The starting design was a 125-residue nanobody modelled against a largely helical surface of a DUF6285 domain-containing protein.

Target sequence: MKSEPSIEELLQAVIEFIENSVIPKLEGHDKFHAHVAKNTLGIVLREIMLLRDYDEKEVARLKNILSKDDNIKELNKLLSEKIRNGEININDDSLKDHLIRTTMAKLSIDQPHYSGYLKGKEDNYPNDSES

Starting design: QVQLVETGGGLVQTGGSLRLSCKASGRTDSISSLGWFRQAPGKERDFVAKIFNAVDLPTYADSVKGRFTISRDNASNMVYLLMNNLKPEDTAVYYCAARLKRKFGSISENGFDYWGQGTQVTVSS

Here is the predicted structure of the unmutated complex.
């Protein structure tokens, strides 16, 4: 059976083409835009590959904190309401761990080279897909 | 030409941890992805983890997700596999592998081009 390239393999090939064949041949304004295009495709690829697992882990933590089984949107709405109403203390260790892990997951997709993200990984909050 | 050398294998008890290292040398600018595979006695070589260099995107086999972490040192051409909560079924020879950059129309799903010599990992009960 013929093997088809996956969406991830197709995106990887485009990213590599831009980085290795396009960007070195450009200058000025066009070179800047090619970098933006490559970075944008990188965000899309990381989202496609990582977001489902991150959402599953986020839901699992939220269910544990809230003692309720619902979809991610409703769980986050309930969490916000309980924090606003004082029903969950902002200093609660489970809540702090959840917020840090959710933030680290988002940064791993959007800004993996941000210094705050890199420091957070050193402090043993790796990407959820790595742990 | 790319050369890959693994280190860090050994004997560890169930529940333990090991960190494998792989140094890439030669024409490392041609590498698209670095990864780890393993081969248990009498079995075929299985995918473990890989990292796409251009955007540092890791991918894992389902059997190791949450336990193993792949990482790369961009400057030194090193790739690492941190293995936590090891189980007897993780016992295998672990191979470092490199996938070269492809042109359009030449993309292959499982084409890793260069392989290391392997390092033995043994997880005892």
């Amino acid at each position: 059976m013929k093997s088809e390239p996956s969406i991830e393999e197709l995106l990887q090939a485009v990213i590599e083409f831009i980085e290795n064949s396009v960007i070195p041949k450009l200058e000025g304004h066009d070179k800047f835009h090619a970098h933006v295009a490559k970075n944008t495709l990188g965000i899309v690829l990381r989202e496609i590959m990582l977001l489902r697992d991150y959402d599953e882990k986020e839901v699992a933590r939220l269910k544990n904190i809230l003692s309720k089984d619902d979809n991610i949107k409703e769980l986050n709405k309930l969490l916000s309401e309980k924090i606003r109403n004082g029903e969950i203390n902002i200093n609660d260790d489970s809540l702090k761990d959840h917020l840090i892990r959710t933030t680290m997951a988002k940064l791993s997709i959007d800004q993996p080279h941000y210094s705050g993200y890199l420091k957070g990984k050193e402090d043993n909050y790796p990407n959820d897909s790595e742990s | 030409q790319v050369q890959l050398v693994e280190t860090g294998g050994g004997l560890v008890q169930t529940g333990g941890s090991l960190r494998l290292s792989c140094k890439a040398s030669g024409r490392t600018d041609s590498i698209s992805s670095l990864g780890w595979f393993r081969q248990a006695p009498g079995k075929e070589r299985d995918f473990v983890a890989k990292i796409f260099n251009a955007v540092d995107l890791p991918t894992y086999a389902d059997s190791v997700k949450g336990r193993f972490t792949i990482s790369r040192d961009n400057a030194s051409n090193m790739v690492y596999l941190l293995m936590n909560n090891l189980k007897p079924e993780d016992t295998a020879v672990y191979y470092c592998a490199a996938r070269l950059k492809r042109k359009f129309g030449s993309i292959s799903e499982n084409g890793f081009d260069y392989w290391g010599q392997g390092t033995q990992v043994t997880v005892s009960s």

Every effect reported here rests on the assessment of a predicted interface, so structures and outcomes were computed, not measured. Numbering is sequential along each chain and follows no antibody scheme.

In the binder's CDR1, Ser32 hydrogen-bonded to target Glu16. In CDR2, Phe52 lay against target Gln12, Ile15, Glu16 and Leu45, Val55 against Ile15, and Leu57 against Leu45, Arg46, Met49 and Leu50. In CDR3, Lys101 met target Glu16 and Asn20, Phe104 covered Ala13, Val14 and Phe17, and Ile107 rested on Pro5, Glu9, Leu10 and Ala13. Framework Lys65 and Thr69 reached target Asp53 and Glu130, respectively.

In trial 1, the S32A variant's predicted affinity was lower than that of the starting design. Alanine lacks the hydroxyl that Ser32 could offer target Glu16, and the variant could not be placed reliably, suggesting that this hydrogen bond helped position CDR1.

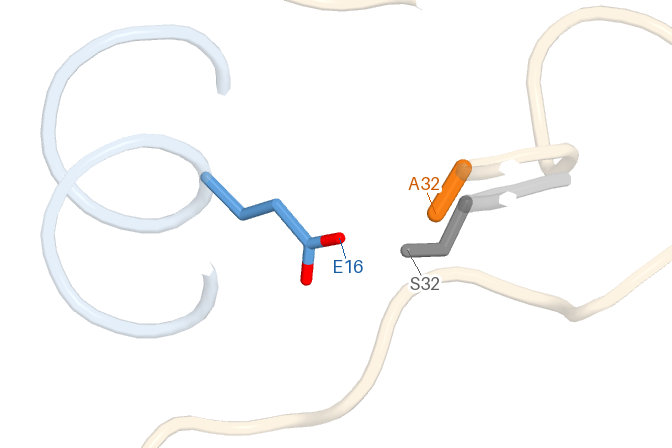
The S32A swap is shown beside target Glu16, with the old side chain gray, the new one orange and the target residue blue. Only one of the repeated predictions is pictured each time, with dashes for its possible hydrogen bonds; the discussion ignores those that don't recur across predictions.

In trial 2, the binder carrying E109S matched the current lead, still the starting design, in predicted binding. Neither side chain at this CDR3 position held a steady target contact. Elsewhere, CDR2 gained contacts with target Lys38, Gly42 and Arg46, while CDR3 lost packing against Glu9 and Glu16. The swap was not kept.

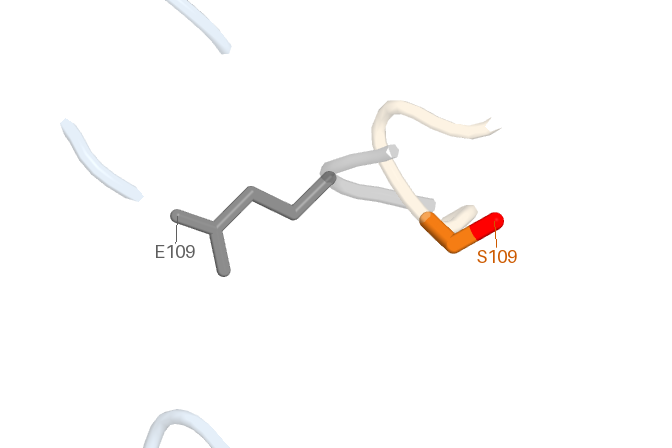
The E109S swap is shown with the old binder laid onto the new pose and no target residue close enough to draw.

For the binder carrying V55Y in trial 3, modelled association was disfavored relative to the current lead. Val55 had touched target Ile15, whereas the variant had no well-defined pose. The aromatic ring may have been too bulky for this site.

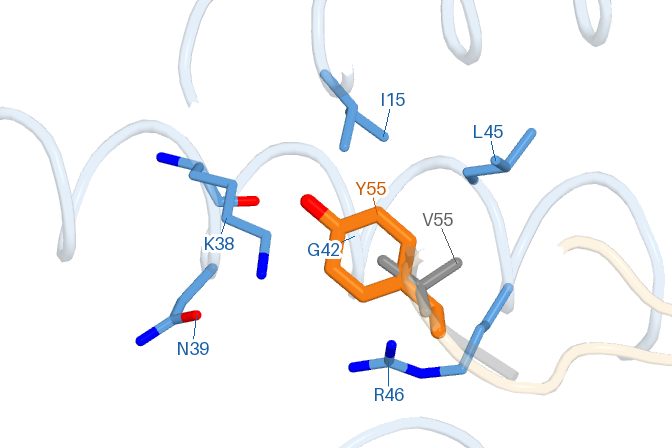
The V55Y variant is laid onto the earlier pose, near target Ile15, Lys38, Gly42, Leu45 and Arg46.

In trial 4, the S108T variant's computed affinity fell below the current lead's. Ser108 in CDR3 had no persistent target contact, yet with threonine the binder's placement became uncertain. The contacts did not explain this result.

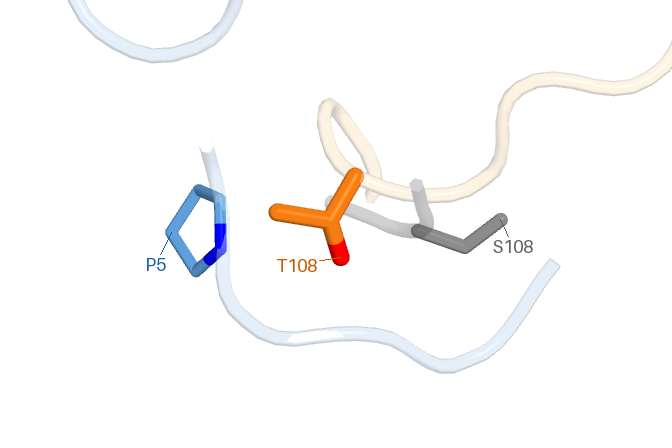
The S108T swap is shown with target Pro5.

Trial 5 introduced S32N, which underperformed the current lead in predicted binding. As with alanine, no dependable pose emerged. Asparagine can donate hydrogen bonds, so the link to target Glu16 may have required serine's short reach as well as its polarity.

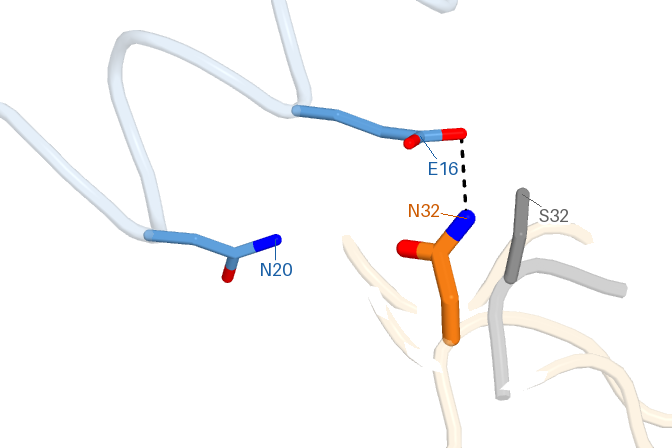
The S32N swap is shown with target Glu16 and Asn20.

With A54Q and S108T together in trial 6, predicted association was less favorable than for the current lead. Binder Ala54 had only grazed target Ile15, Glu19 and Lys38, Ser108 had no steady partner, and the variant's position was unresolved. S108T had already been unfavorable alone, so the effect of A54Q remained unclear.

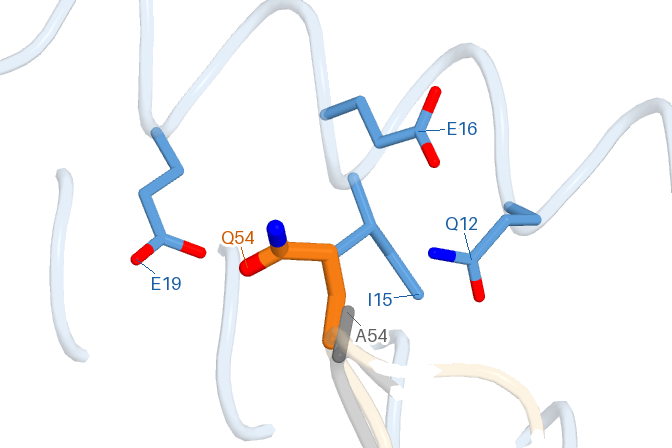
The A54Q swap is shown with target Gln12, Ile15, Glu16 and Glu19.

In trial 7, the L57Y variant's expected affinity was lower than the current lead's. Leu57 had rested on target Leu45, Arg46, Met49 and Leu50, but the variant could not be seated with confidence. This mostly nonpolar patch perhaps accommodated a large, hydroxyl-tipped ring poorly.

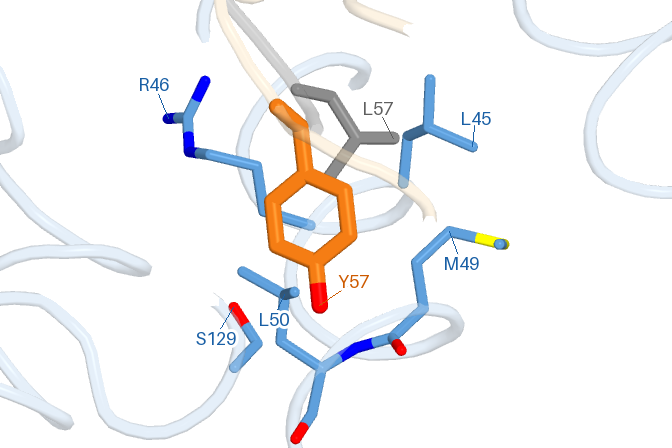
The L57Y variant is laid onto the earlier pose, near target Leu45, Arg46, Met49 and Leu50.

Trial 8 introduced L57I, which far outperformed the current lead in predicted binding and replaced it. Ile57 kept target Arg46, Met49 and Leu50 but left Leu45, and the pose shifted. Binder Ser33 gained a hydrogen bond to target Gln12, and binder Lys50 a salt bridge to Glu9. Binder Phe52 exchanged target Ile15 and Glu16 for Glu8, while binder Ser32 lost its bond to Glu16. Isoleucine is the size of leucine but branches nearer the backbone, so the gain plausibly came from shape and the resulting reseating.

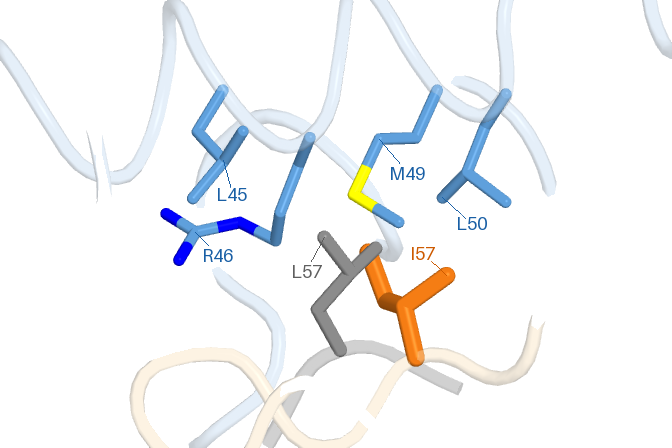
The L57I swap is shown with target Leu45, Arg46, Met49 and Leu50.

For the binder adding S33N and F104P in trial 9, modelled association was favored over the current lead, and both swaps were carried forward. Asn33 preserved the hydrogen bond to target Gln12. Pro104 touched target Val14 and Phe17, where Phe104 in the shifted pose had reached only Val14. Binder Ser32 now bonded to target Gln12 and Glu16, although binder Asn110 lost contact with Ser3. Proline may have stiffened CDR3 against the nonpolar patch, but neither swap was tested alone.

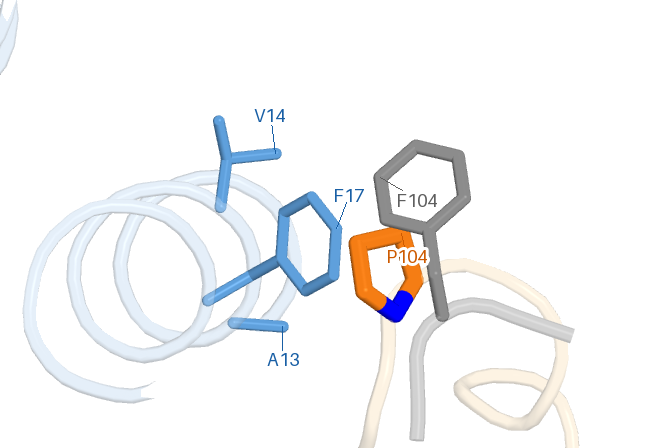
The F104P swap is shown with target Ala13, Val14 and Phe17.

In trial 10, the I107V variant's predicted affinity was about the same as the current lead's. Valine retained the packing against target Pro5, Glu9, Leu10 and Ala13, suggesting that isoleucine's extra carbon contributed little. The lead kept Ile107.

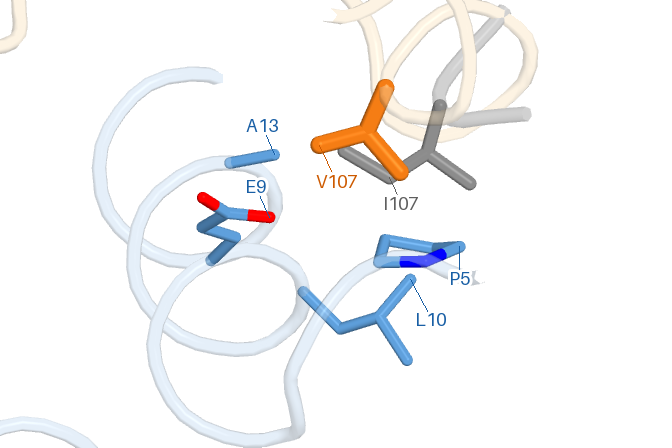
The I107V swap is shown with target Pro5, Glu9, Leu10 and Ala13.

Trial 11 introduced K50R and K101L, which together fell far short of the current lead in computed binding. Binder Arg50 still formed the salt bridge to target Glu9, and Leu101 still lay against Glu16, but binder Ser32 lost its bonds to Gln12 and Glu16. That loss, or removing a positive charge beside the acidic Glu16, may have mattered, though the swaps' effects could not be separated.

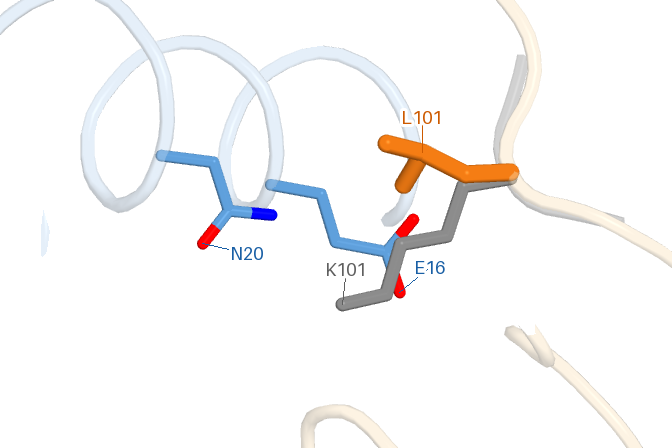
The K101L swap is shown with target Glu16 and Asn20.

For the binder carrying A54V in trial 12, predicted association was on par with the current lead, which stayed unchanged. Valine kept contact with target Gln12 and added Ile15, but the backbone hydrogen bonds from binder positions 53 and 54 to Gln12 disappeared. The added packing may have offset that loss.

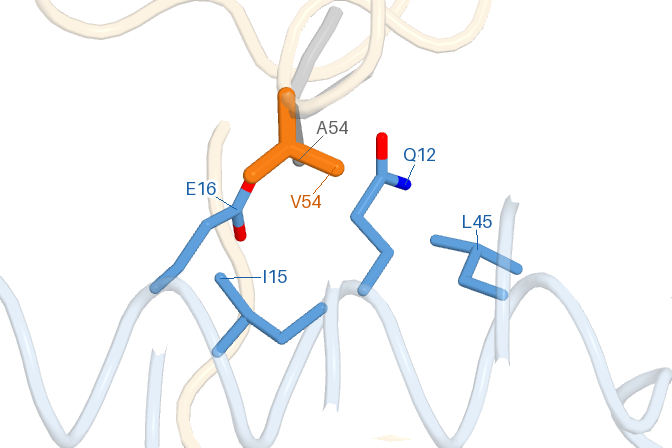
The A54V swap is shown with target Gln12, Ile15, Glu16 and Leu45.

In trial 13, the variant with R102D and N110L had lower modelled affinity than the current lead. Arg102 had brushed target Ala13 and Glu16, and Asp102 brushed only Glu16. Asn110 had leaned on target Lys2, whereas Leu110 merely skimmed Met1 and Ser3. The pose moved, separating binder Pro104 from target Phe17, and binder Ile107 from Pro5 and Leu10. This looser CDR3 packing was a plausible cause, attributable to either swap or both.

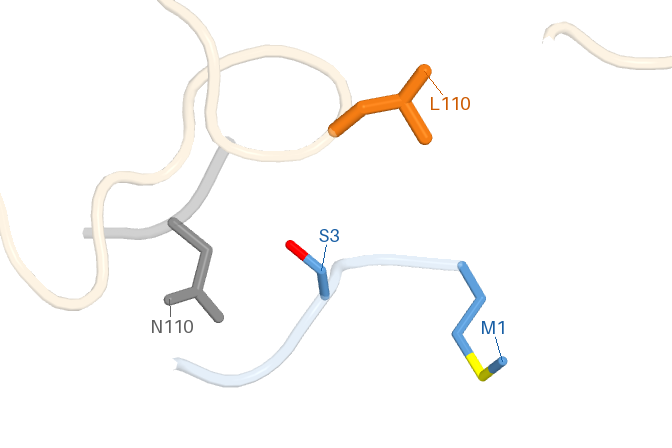
The N110L swap is shown near target Met1 and Ser3, with the old binder laid onto the new pose.

Trial 14 introduced N33R and V55Y, which together greatly underperformed the current lead in predicted binding. Asn33 had bonded to target Gln12 and Val55 had lain against Leu45 and Arg46, but the variant yielded no trustworthy pose. Either larger side chain could have crowded the interface. V55Y had been unfavorable in the starting design, while N33R was never isolated.

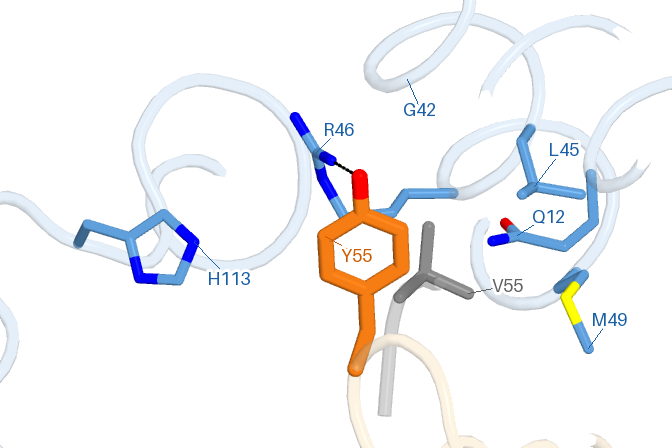
The V55Y swap is shown with target Gln12, Gly42, Leu45, Arg46 and Met49.

With F52V and N110D in trial 15, computed association was strongly disfavored relative to the current lead. Val52 kept target Gln12 and Met49 but lost the ring's contacts with Glu8 and Glu9, and Asp110 scarcely reached target Lys2. Binder Lys50 switched from target Glu9 to Glu8, binder Val55 picked up Gly42, and binder Ser32 lost its bonds to Gln12 and Glu16. The broad ring may have supported this arrangement, but N110D could also have contributed.

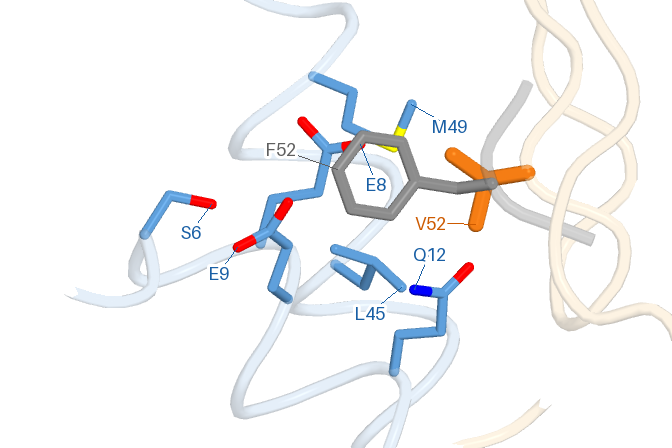
The F52V swap is shown with target Glu8, Glu9, Gln12 and Met49.

The best design overall carried S33N, L57I and F104P. Its predicted binding was far better than the starting design's, and its interface was modelled with moderate confidence.

Final design: QVQLVETGGGLVQTGGSLRLSCKASGRTDSISNLGWFRQAPGKERDFVAKIFNAVDIPTYADSVKGRFTISRDNASNMVYLLMNNLKPEDTAVYYCAARLKRKPGSISENGFDYWGQGTQVTVSS

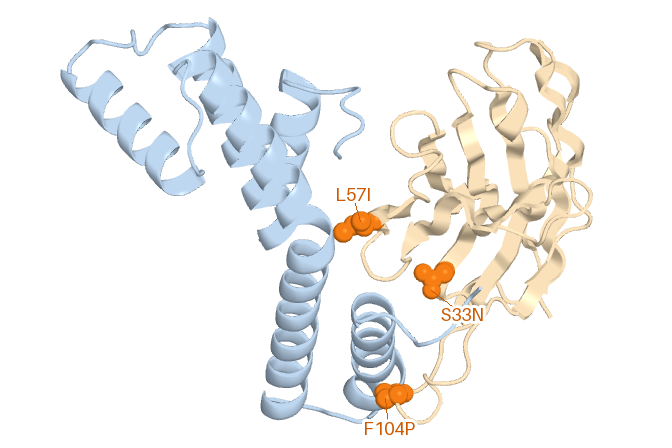
The final complex is shown with the target pale blue, the binder pale orange and the side chains that differ from the start as orange spheres.

The predictions favored a binder with polar partners for target Glu9, Gln12 and Glu16, flanked by nonpolar packing. The polar part comprised serine at binder position 32, a short hydrogen-bonding side chain at 33, the backbone at 53 and 54, and lysines at 50 and 101 beside the glutamates. In CDR2, compact branched side chains suited target Leu45, Arg46, Met49 and Leu50: valine at 55 and, with the clearest individual gain, isoleucine at 57. Binder Phe52 spanned target Glu8, Glu9, Gln12 and Met49. In CDR3, proline at 104 fitted target Val14 and Phe17, and either isoleucine or valine served at 107.

The predictions argued against tyrosine at binder position 55 or 57, alanine or asparagine at 32, and threonine at 108. Replacing the two lysines, shrinking Phe52, placing arginine at 33 or altering Arg102 and Asn110 also looked unfavorable, although that evidence came only from paired swaps.